# Designing a minibinder against an HxlR family regulator

The target is an HxlR family transcriptional regulator from Paraburkholderia.

Target sequence: MPRHGGSSPDAFSGACPSRLALARLGQKWTVLVMIALREKHLRFAEIRRRLDGVSDKMLSQTLRAMERDGLVERCVDDRHPARVEYGLTVLARTALPIVTELKQWAERSIDSIEASNHAYDQKTGRSTCQAVS

Starting binder sequence: MFSEDDLVDLAGIALHDLFSEIARRKAANGGRISEEGRAAVERNVRERMRLRMRTLAARGLATPDQVRKIMAEVYRNIVDDL

This is the structural model for those sequences.
Amino acid sequence: MPRHGGSSPDAFSGACPSRLALARLGQKWTVLVMIALREKHLRFAEIRRRLDGVSDKMLSQTLRAMERDGLVERCVDDRHPARVEYGLTVLARTALPIVTELKQWAERSIDSIEASNHAYDQKTGRSTCQAVS
Amino acid sequence: MFSEDDLVDLAGIALHDLFSEIARRKAANGGRISEEGRAAVERNVRERMRLRMRTLAARGLATPDQVRKIMAEVYRNIVDDL
Repeated sequence: MPRHGGSSPDAFSGACPSRLALARLGQKWTVLVMIALREKHLRFAEIRRRLDGVSDKMLSQTLRAMERDGLVERCVDDRHPARVEYGLTVLARTALPIVTELKQWAERSIDSIEASNHAYDQKTGRSTCQAVS
Repeated sequence: MFSEDDLVDLAGIALHDLFSEIARRKAANGGRISEEGRAAVERNVRERMRLRMRTLAARGLATPDQVRKIMAEVYRNIVDDL
């Protein structure tokens, strides 16, 4: 059923709900959680350990949002009620190649980005006549 | 016997319960929650965690001293993060 003036979704349209999906996949912790869960279900503690720098609060909020969006499933283990496990849904797995490429691009590109930042900062923050590198 | 991972998982459960209860109360009250309402949420989450720890103790998975330490640590993390 179309939701826009046309017959199909269009993320360039401001009213198109598909922009939500784009915004979700642009969030750092969502991308990293998806990649961490690519092979199997993991416990909350295991995800936290793989995502260096994430707080318990941020991870819990990220996982809750992903569960609400249908990207992860949350399981409490009846045999060990102190444990909670997460896994990717079928929907999330369809996005996994895309987010994996995004992560790899970021890793390949960071040196170039930092070089650009330094060049920009030298032009705007220092003497324009003095700096030569 | 509780590991460090079990403590982290319990913190995750407590935080999930806390955020879910806050969201529910806000939805029922026009997007707002009072200071008294937040305190009630914290008491509710603590009570549910206490019940869960009682179940673990009854199954021989945690001692009473471990239960007390975990509840205190979880409570501190929730309060400090809110």

All structures and binding outcomes here are computed predictions, not measurements.

## 1. Gly12 and Ile13

The binder gets phenylalanine in place of Gly12 and leucine in place of Ile13, both on helix 1. Gly12 grazes target Phe44 and Ser60, while Ile13 rests against target Val84.

The pair is predicted to weaken binding greatly, so the starting sequence remains the working design. Phe12 reaches target Phe44, Ser60, Leu63 and Tyr86, and Leu13 adds target Ala82, but binder Asp9 loses its packing against target Arg83 and Val84. The added bulk may shift the helix.

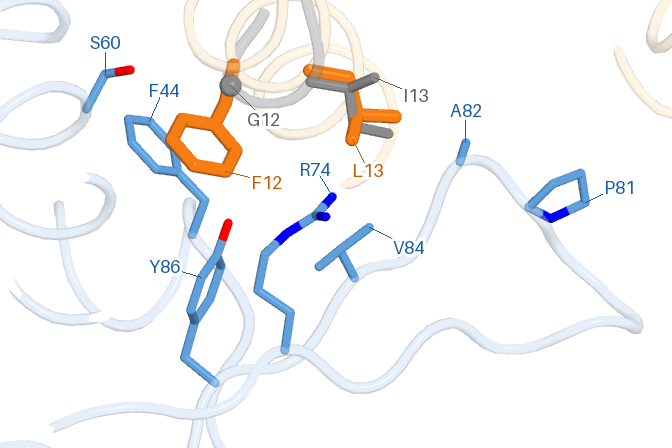
Phenylalanine in place of Gly12 and leucine in place of Ile13 (old side chains gray, new orange), near target Phe44, Ser60 and Val84 (blue). Dashes in these pictures mark polar contacts in a single prediction; the text follows the consensus of the predictions, so the two can differ.

## 2. Gly12 and Ile33

This variant has alanine in place of Gly12, beside target Phe44 and Ser60, and methionine in place of Ile33, a loop residue without stable target contact.

Binding is predicted to strengthen, and both mutations enter the working design. Ala12 packs against target Phe44, binder Asn77 meets target Lys57, and Met33 stays off the interface. Alanine plausibly fills a small gap and steadies the helix, though its effect is not isolated.

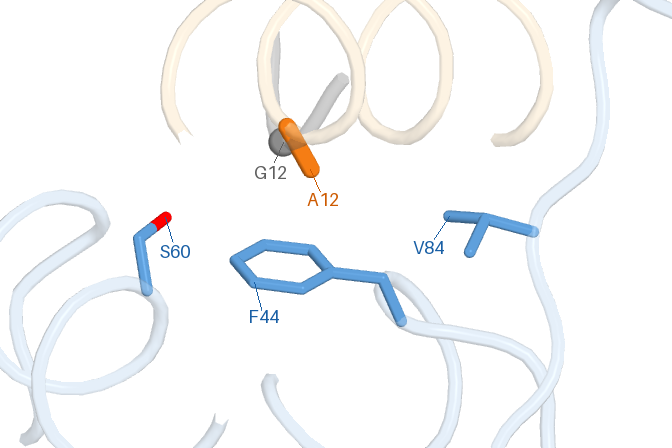
Alanine in place of Gly12, with target Phe44, Ser60 and Val84.

## 3. Val8, Leu10 and Leu15

Helix 1 takes proline in place of both Val8 and Leu15, and alanine in place of Leu10. Val8 contacts target Phe44, Ala45 and Arg48, Leu10 target Ala82, and Leu15 target Ser60.

These mutations are predicted to weaken binding severely. No reliable bound arrangement emerges, probably because prolines break the helix's backbone hydrogen bonds.

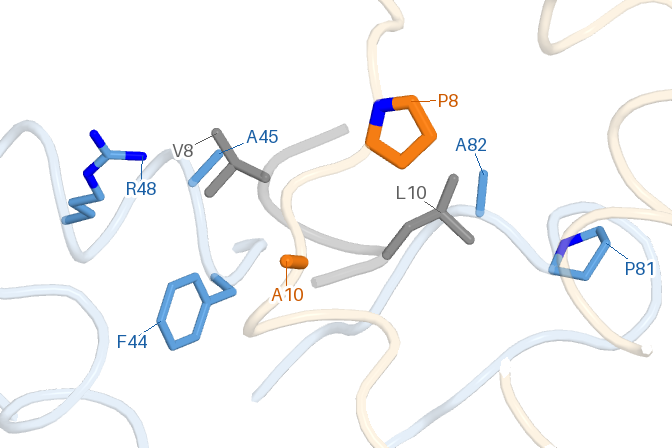
Proline in place of Val8 and alanine in place of Leu10, overlaid on the earlier pose near target Phe44, Ala45 and Ala82.

## 4. Phe2 and Asp6

The mutations are glutamine in place of Phe2, near the N-terminus, and tyrosine in place of Asp6, on helix 1. Both original residues touch target Ala82, and Asp6 forms salt bridges with target Arg43 and Arg83.

Predicted binding weakens. Gln2 has no lasting partner, Tyr6 only brushes target Ala82, and binder Asp9 loses contacts. Removing a negative charge beside two arginines is a likely cost.

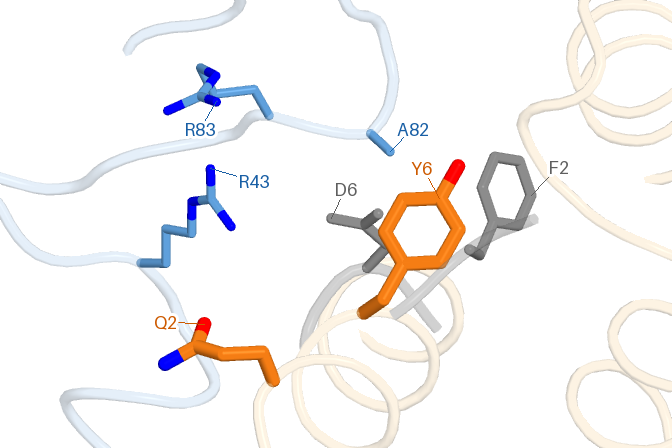
Glutamine in place of Phe2 and tyrosine in place of Asp6, with target Arg43, Ala82 and Arg83.

## 5. Asp9, Leu15 and Asp81

This variant carries isoleucine in place of Asp9, lysine in place of Leu15 and proline in place of Asp81. On helix 1, Asp9 pairs with target Arg43 and hydrogen-bonds to the target backbone at Ala45 and Val84, while Leu15 touches target Ser60. Asp81, on helix 3, pairs with target Lys57.

Binding is predicted to weaken sharply, and the binder cannot be placed with confidence. Isoleucine cannot reproduce aspartate's polar bonds, although any of the mutations could contribute.

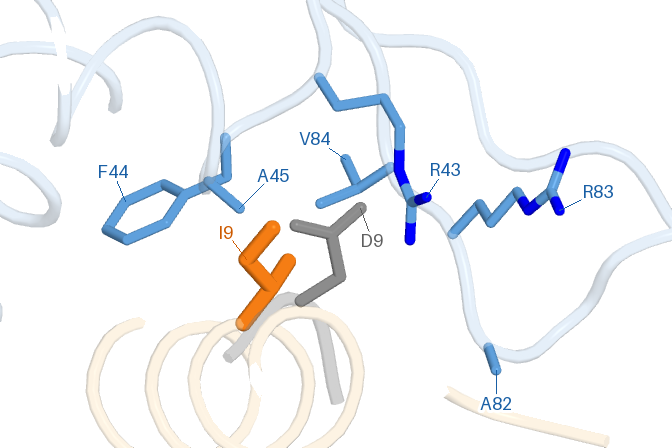
Isoleucine in place of Asp9, overlaid on the earlier pose near target Arg43, Ala45 and Val84.

## 6. Arg32, Met33 and Ile70

A binder loop receives glutamate in place of Arg32 and leucine in place of Met33, and helix 3 leucine in place of Ile70. None of the original residues consistently touches the target.

The variant is predicted to weaken binding. The new residues also stay off the interface, and binder Asn77 slips from target Lys57. The contacts offer no clear explanation.

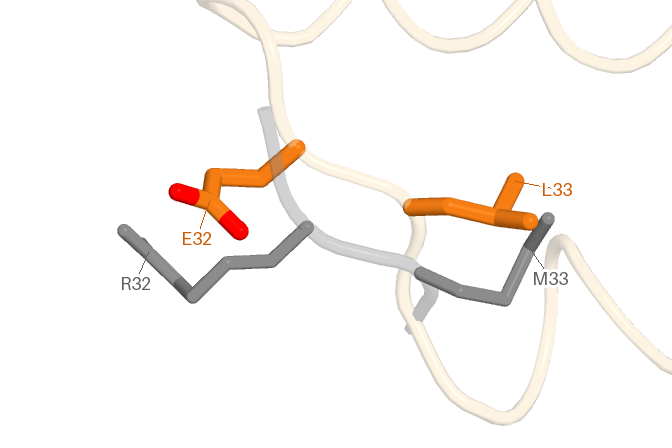
Glutamate in place of Arg32 and leucine in place of Met33, with no target residue near enough to draw.

## 7. Val8 and Ala12

Helix 1 gets tryptophan in place of Val8 and leucine in place of Ala12. Both original residues lie against target Phe44, and Val8 also meets target Ala45 and Arg48.

A large weakening of binding is predicted, with no dependable model of the complex. The space around target Phe44 seems too tight for this bulkier pair.

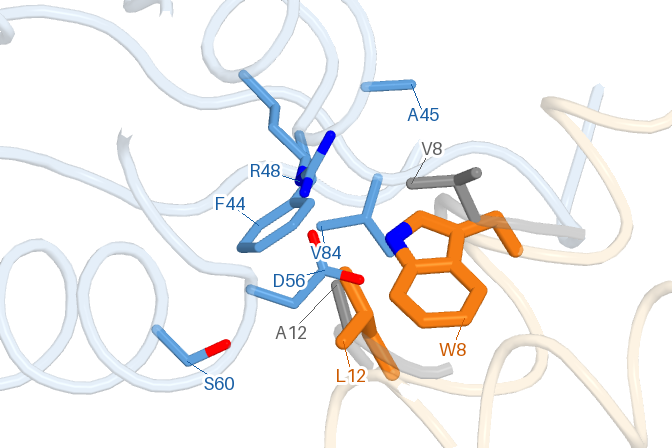
Tryptophan in place of Val8 and leucine in place of Ala12, with target Phe44, Ala45 and Arg48.

## 8. Ala11 and Gln66

This variant puts lysine in place of Ala11 on helix 1 and glutamate in place of Gln66 on helix 3. Neither original residue has a stable target contact.

Predicted binding is essentially unchanged, and neither mutation is kept. Lys11 forms a salt bridge with target Asp56, perhaps offset by lost packing at binder Phe2 and Asn77.

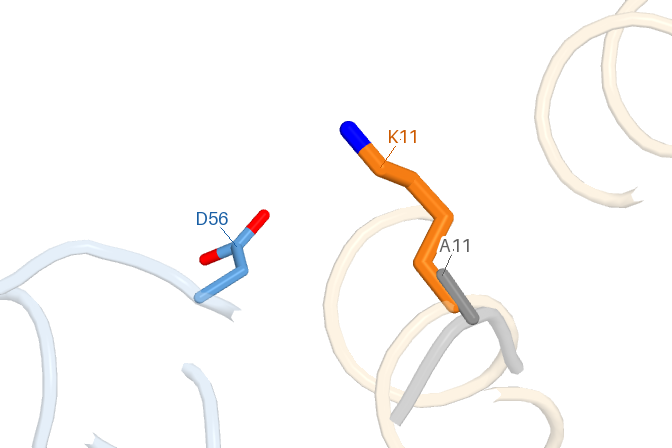
Lysine in place of Ala11, with target Asp56.

## 9. Leu15 and Phe19

Helix 1 takes serine in place of Leu15, which touches target Ser60, and tryptophan in place of Phe19, which spans target Lys57, Ser60, Gln61 and Arg64.

Together they are predicted to weaken binding. Ser15 hardly reaches target Ser60, Trp19 retains only target Arg64, and helix 3 loses its hold on target Lys57. Leucine and phenylalanine apparently fit this surface more closely.

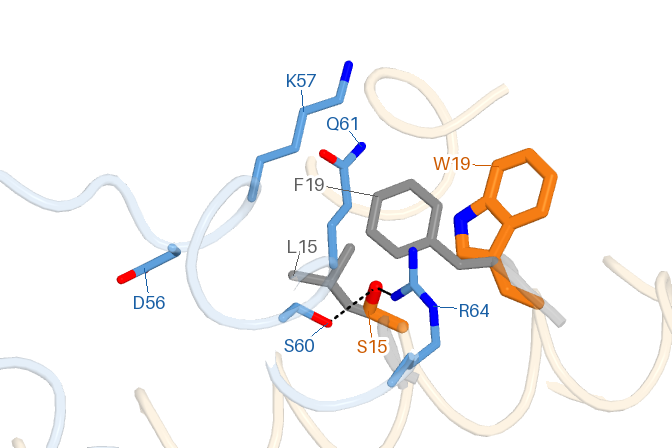
Serine in place of Leu15 and tryptophan in place of Phe19, with target Lys57, Ser60 and Arg64.

## 10. Leu15, Glu73 and Asp81

Serine in place of Leu15 now comes with proline in place of Glu73 and alanine in place of Asp81, both on helix 3. Leu15 touches target Ser60, Glu73 lies near the similarly charged target Asp56, and Asp81 pairs with target Lys57.

Binding is predicted to weaken. The like-charge pairing disappears, but so do the salt bridge and binder Phe19's contacts with target Lys57 and Ser60. Both Ser15 variants lose this packing, suggesting that Leu15 supports its neighbor.

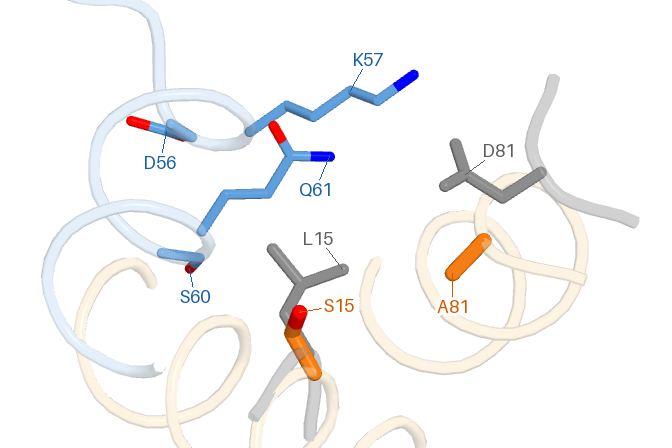
Serine in place of Leu15 and alanine in place of Asp81, with target Asp56, Lys57 and Ser60.

## 11. Ile13 and Arg59

The binder has lysine in place of both Ile13 and Arg59. Ile13 sits against target Val84, while Arg59, on helix 2, skims target Asp78, Arg79 and Pro81.

This is predicted to weaken binding substantially. Lys13 still touches target Val84 and hydrogen-bonds to the backbone of target Pro81, but Lys59 has no steady partner and binder Asp9 loses target Arg83 and Val84. Isoleucine's branched shape may help seat this target loop.

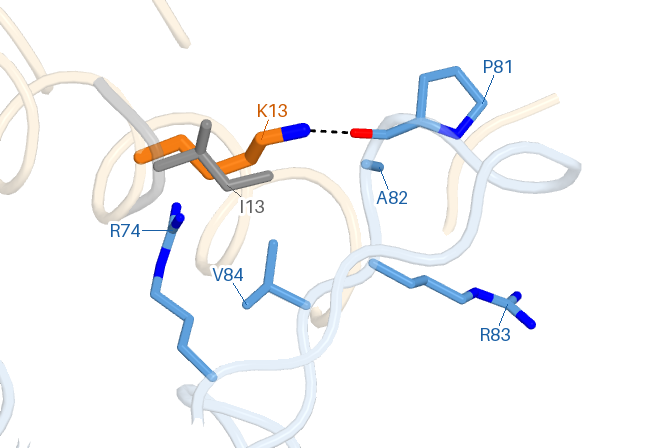
Lysine in place of Ile13, with target Pro81, Arg83 and Val84.

## 12. Asp9, Ala12 and Arg59

This variant combines glutamate in place of Asp9, phenylalanine in place of Ala12 and isoleucine in place of Arg59. Asp9 bonds to target Arg43, Ala45 and Val84, Ala12 meets target Phe44, and Arg59 skims the target loop around Pro81.

Predicted binding weakens greatly, leaving no trustworthy placement of the binder. Phe12 may crowd the interface, as suspected in variant 1, and glutamate may be too long for aspartate's bonds.

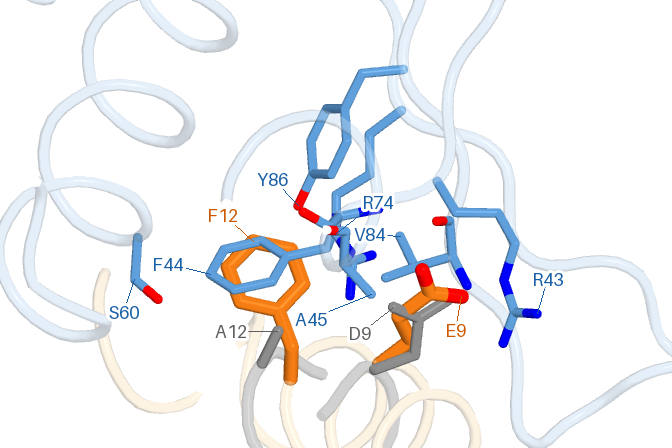
Glutamate in place of Asp9 and phenylalanine in place of Ala12, overlaid on the earlier pose near target Arg43, Phe44 and Val84.

## 13. Ala11, Ser20 and Ala58

Helix 1 receives lysine in place of Ala11 and asparagine in place of Ser20, and helix 2 glycine in place of Ala58. Only Ser20 has a steady contact, a hydrogen bond to target Arg64.

The combination is predicted to strengthen binding and becomes the working design. Asn20 keeps the hydrogen bond, Gly58 stays off the interface, and Lys11 pairs with target Asp56 despite the positive target Arg48 nearby. That salt bridge also forms in variant 8 without a net gain, so the cause remains unclear.

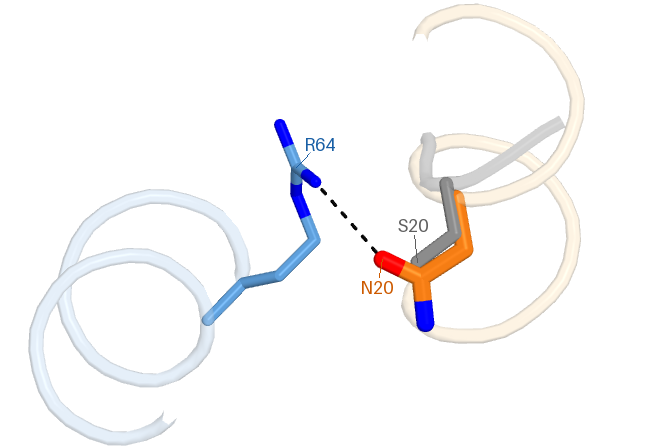
Asparagine in place of Ser20, with target Arg64.

## 14. Ile13 and Asn20

The mutations are alanine in place of Ile13, which contacts target Val84, and aspartate in place of Asn20, which hydrogen-bonds to target Arg64.

They are predicted to weaken binding. Asp20 gains a salt bridge with target Arg64, but Ala13 falls short of target Val84, and binder Asp9 again loses target Arg83 and Val84. These losses probably outweigh the new charge pair.

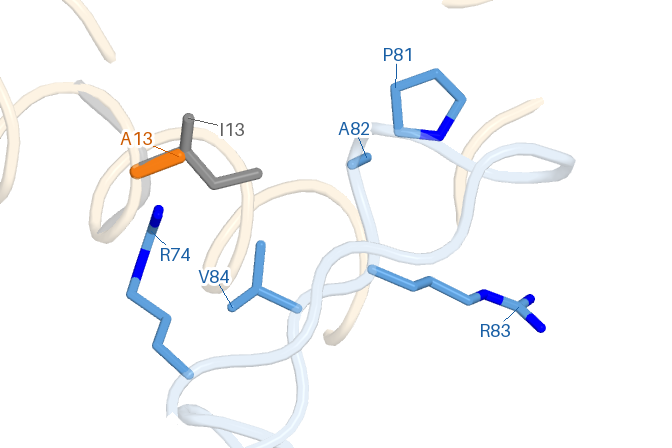
Alanine in place of Ile13, with target Arg74, Arg83 and Val84.

## 15. Asp6, His16 and Asn77

This variant has leucine in place of Asp6, glutamate in place of His16 and glutamine in place of Asn77. On helix 1, Asp6 pairs with target Arg43 and Arg83, while His16 hydrogen-bonds to target Glu67 and leans on target Arg74. Asn77, on helix 3, bonds to the backbone of target Lys57.

Binding is predicted to weaken severely. Leu6 cannot form salt bridges, and Gln77 only grazes target Lys57. Glu16 pairs with target Arg64 but lies near the negative target Glu67. Lost polar bonds and repulsion may both contribute.

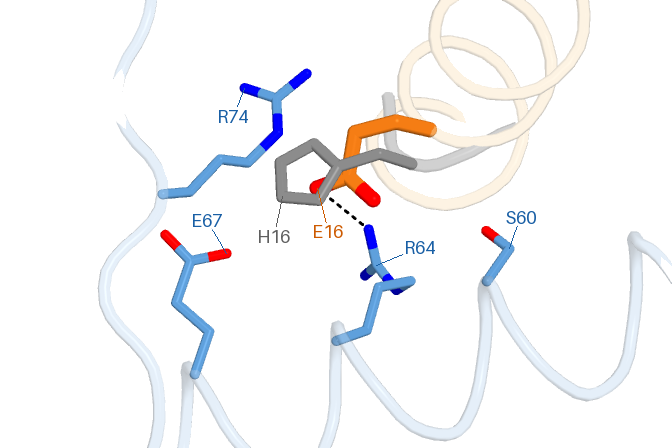
Glutamate in place of His16, with target Arg64, Glu67 and Arg74.

## 16. Leu18 and Asn20

Helix 1 gets phenylalanine in place of Leu18, which lacks a stable target contact, and serine in place of Asn20, which hydrogen-bonds to target Arg64.

Predicted binding holds about level, and the working design is retained. Phe18 stays off the interface and Ser20 keeps the hydrogen bond, so either serine or asparagine seems adequate.

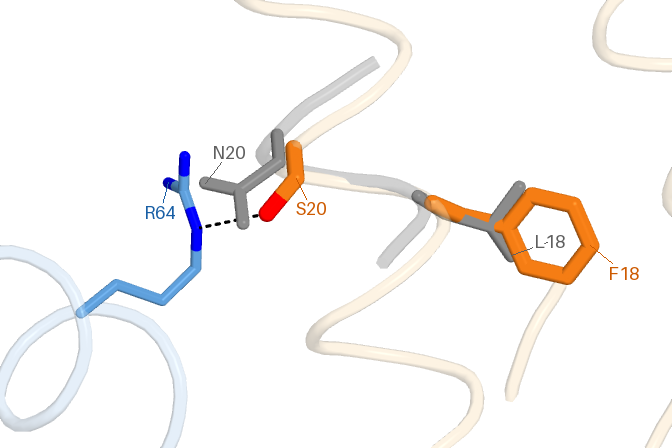
Phenylalanine in place of Leu18 and serine in place of Asn20, with target Arg64.

## The resulting design

Variant 13 is the best overall, with a confidently modelled interface and far stronger predicted binding than the start. It carries forward Lys11, Ala12, Asn20, Met33 and Gly58.

Final binder sequence: MFSEDDLVDLKAIALHDLFNEIARRKAANGGRMSEEGRAAVERNVRERMRLRMRTLAGRGLATPDQVRKIMAEVYRNIVDDL

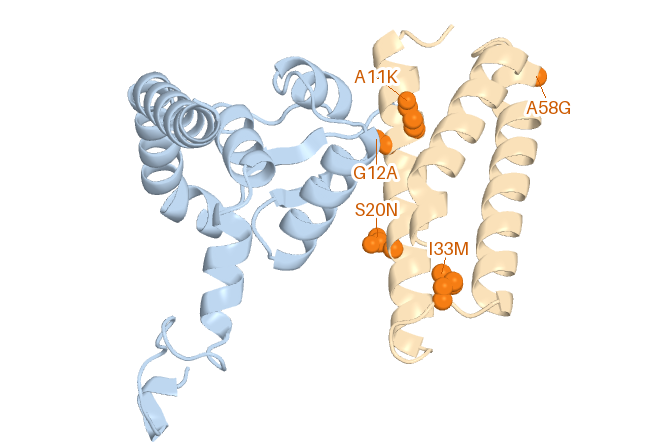
The final complex, with the target pale blue, the binder pale orange and side chains that differ from the start as orange spheres.

## What this target wants from a binder

The predictions favor an interface carried by binder helix 1, though individual roles are inferred from combined mutations. Aspartates at binder positions 6 and 9 complement target Arg43 and Arg83, with Asp9 also bonding to the target backbone. Compact Val8 and Ala12 suit target Phe44, and branched Ile13 suits target Val84.

Further along the binder, hydrophobic Leu15 and Phe19 cover the surface around target Ser60. His16 bonds to target Glu67, and a small polar residue at position 20 serves target Arg64. On helix 3, Asn77 and Asp81 hold target Lys57.

The predictions disfavor bulk at binder positions 8 and 12, prolines in the contacting helices, removal of the interface aspartates, and new contacts gained at the expense of those made by binder Asp9.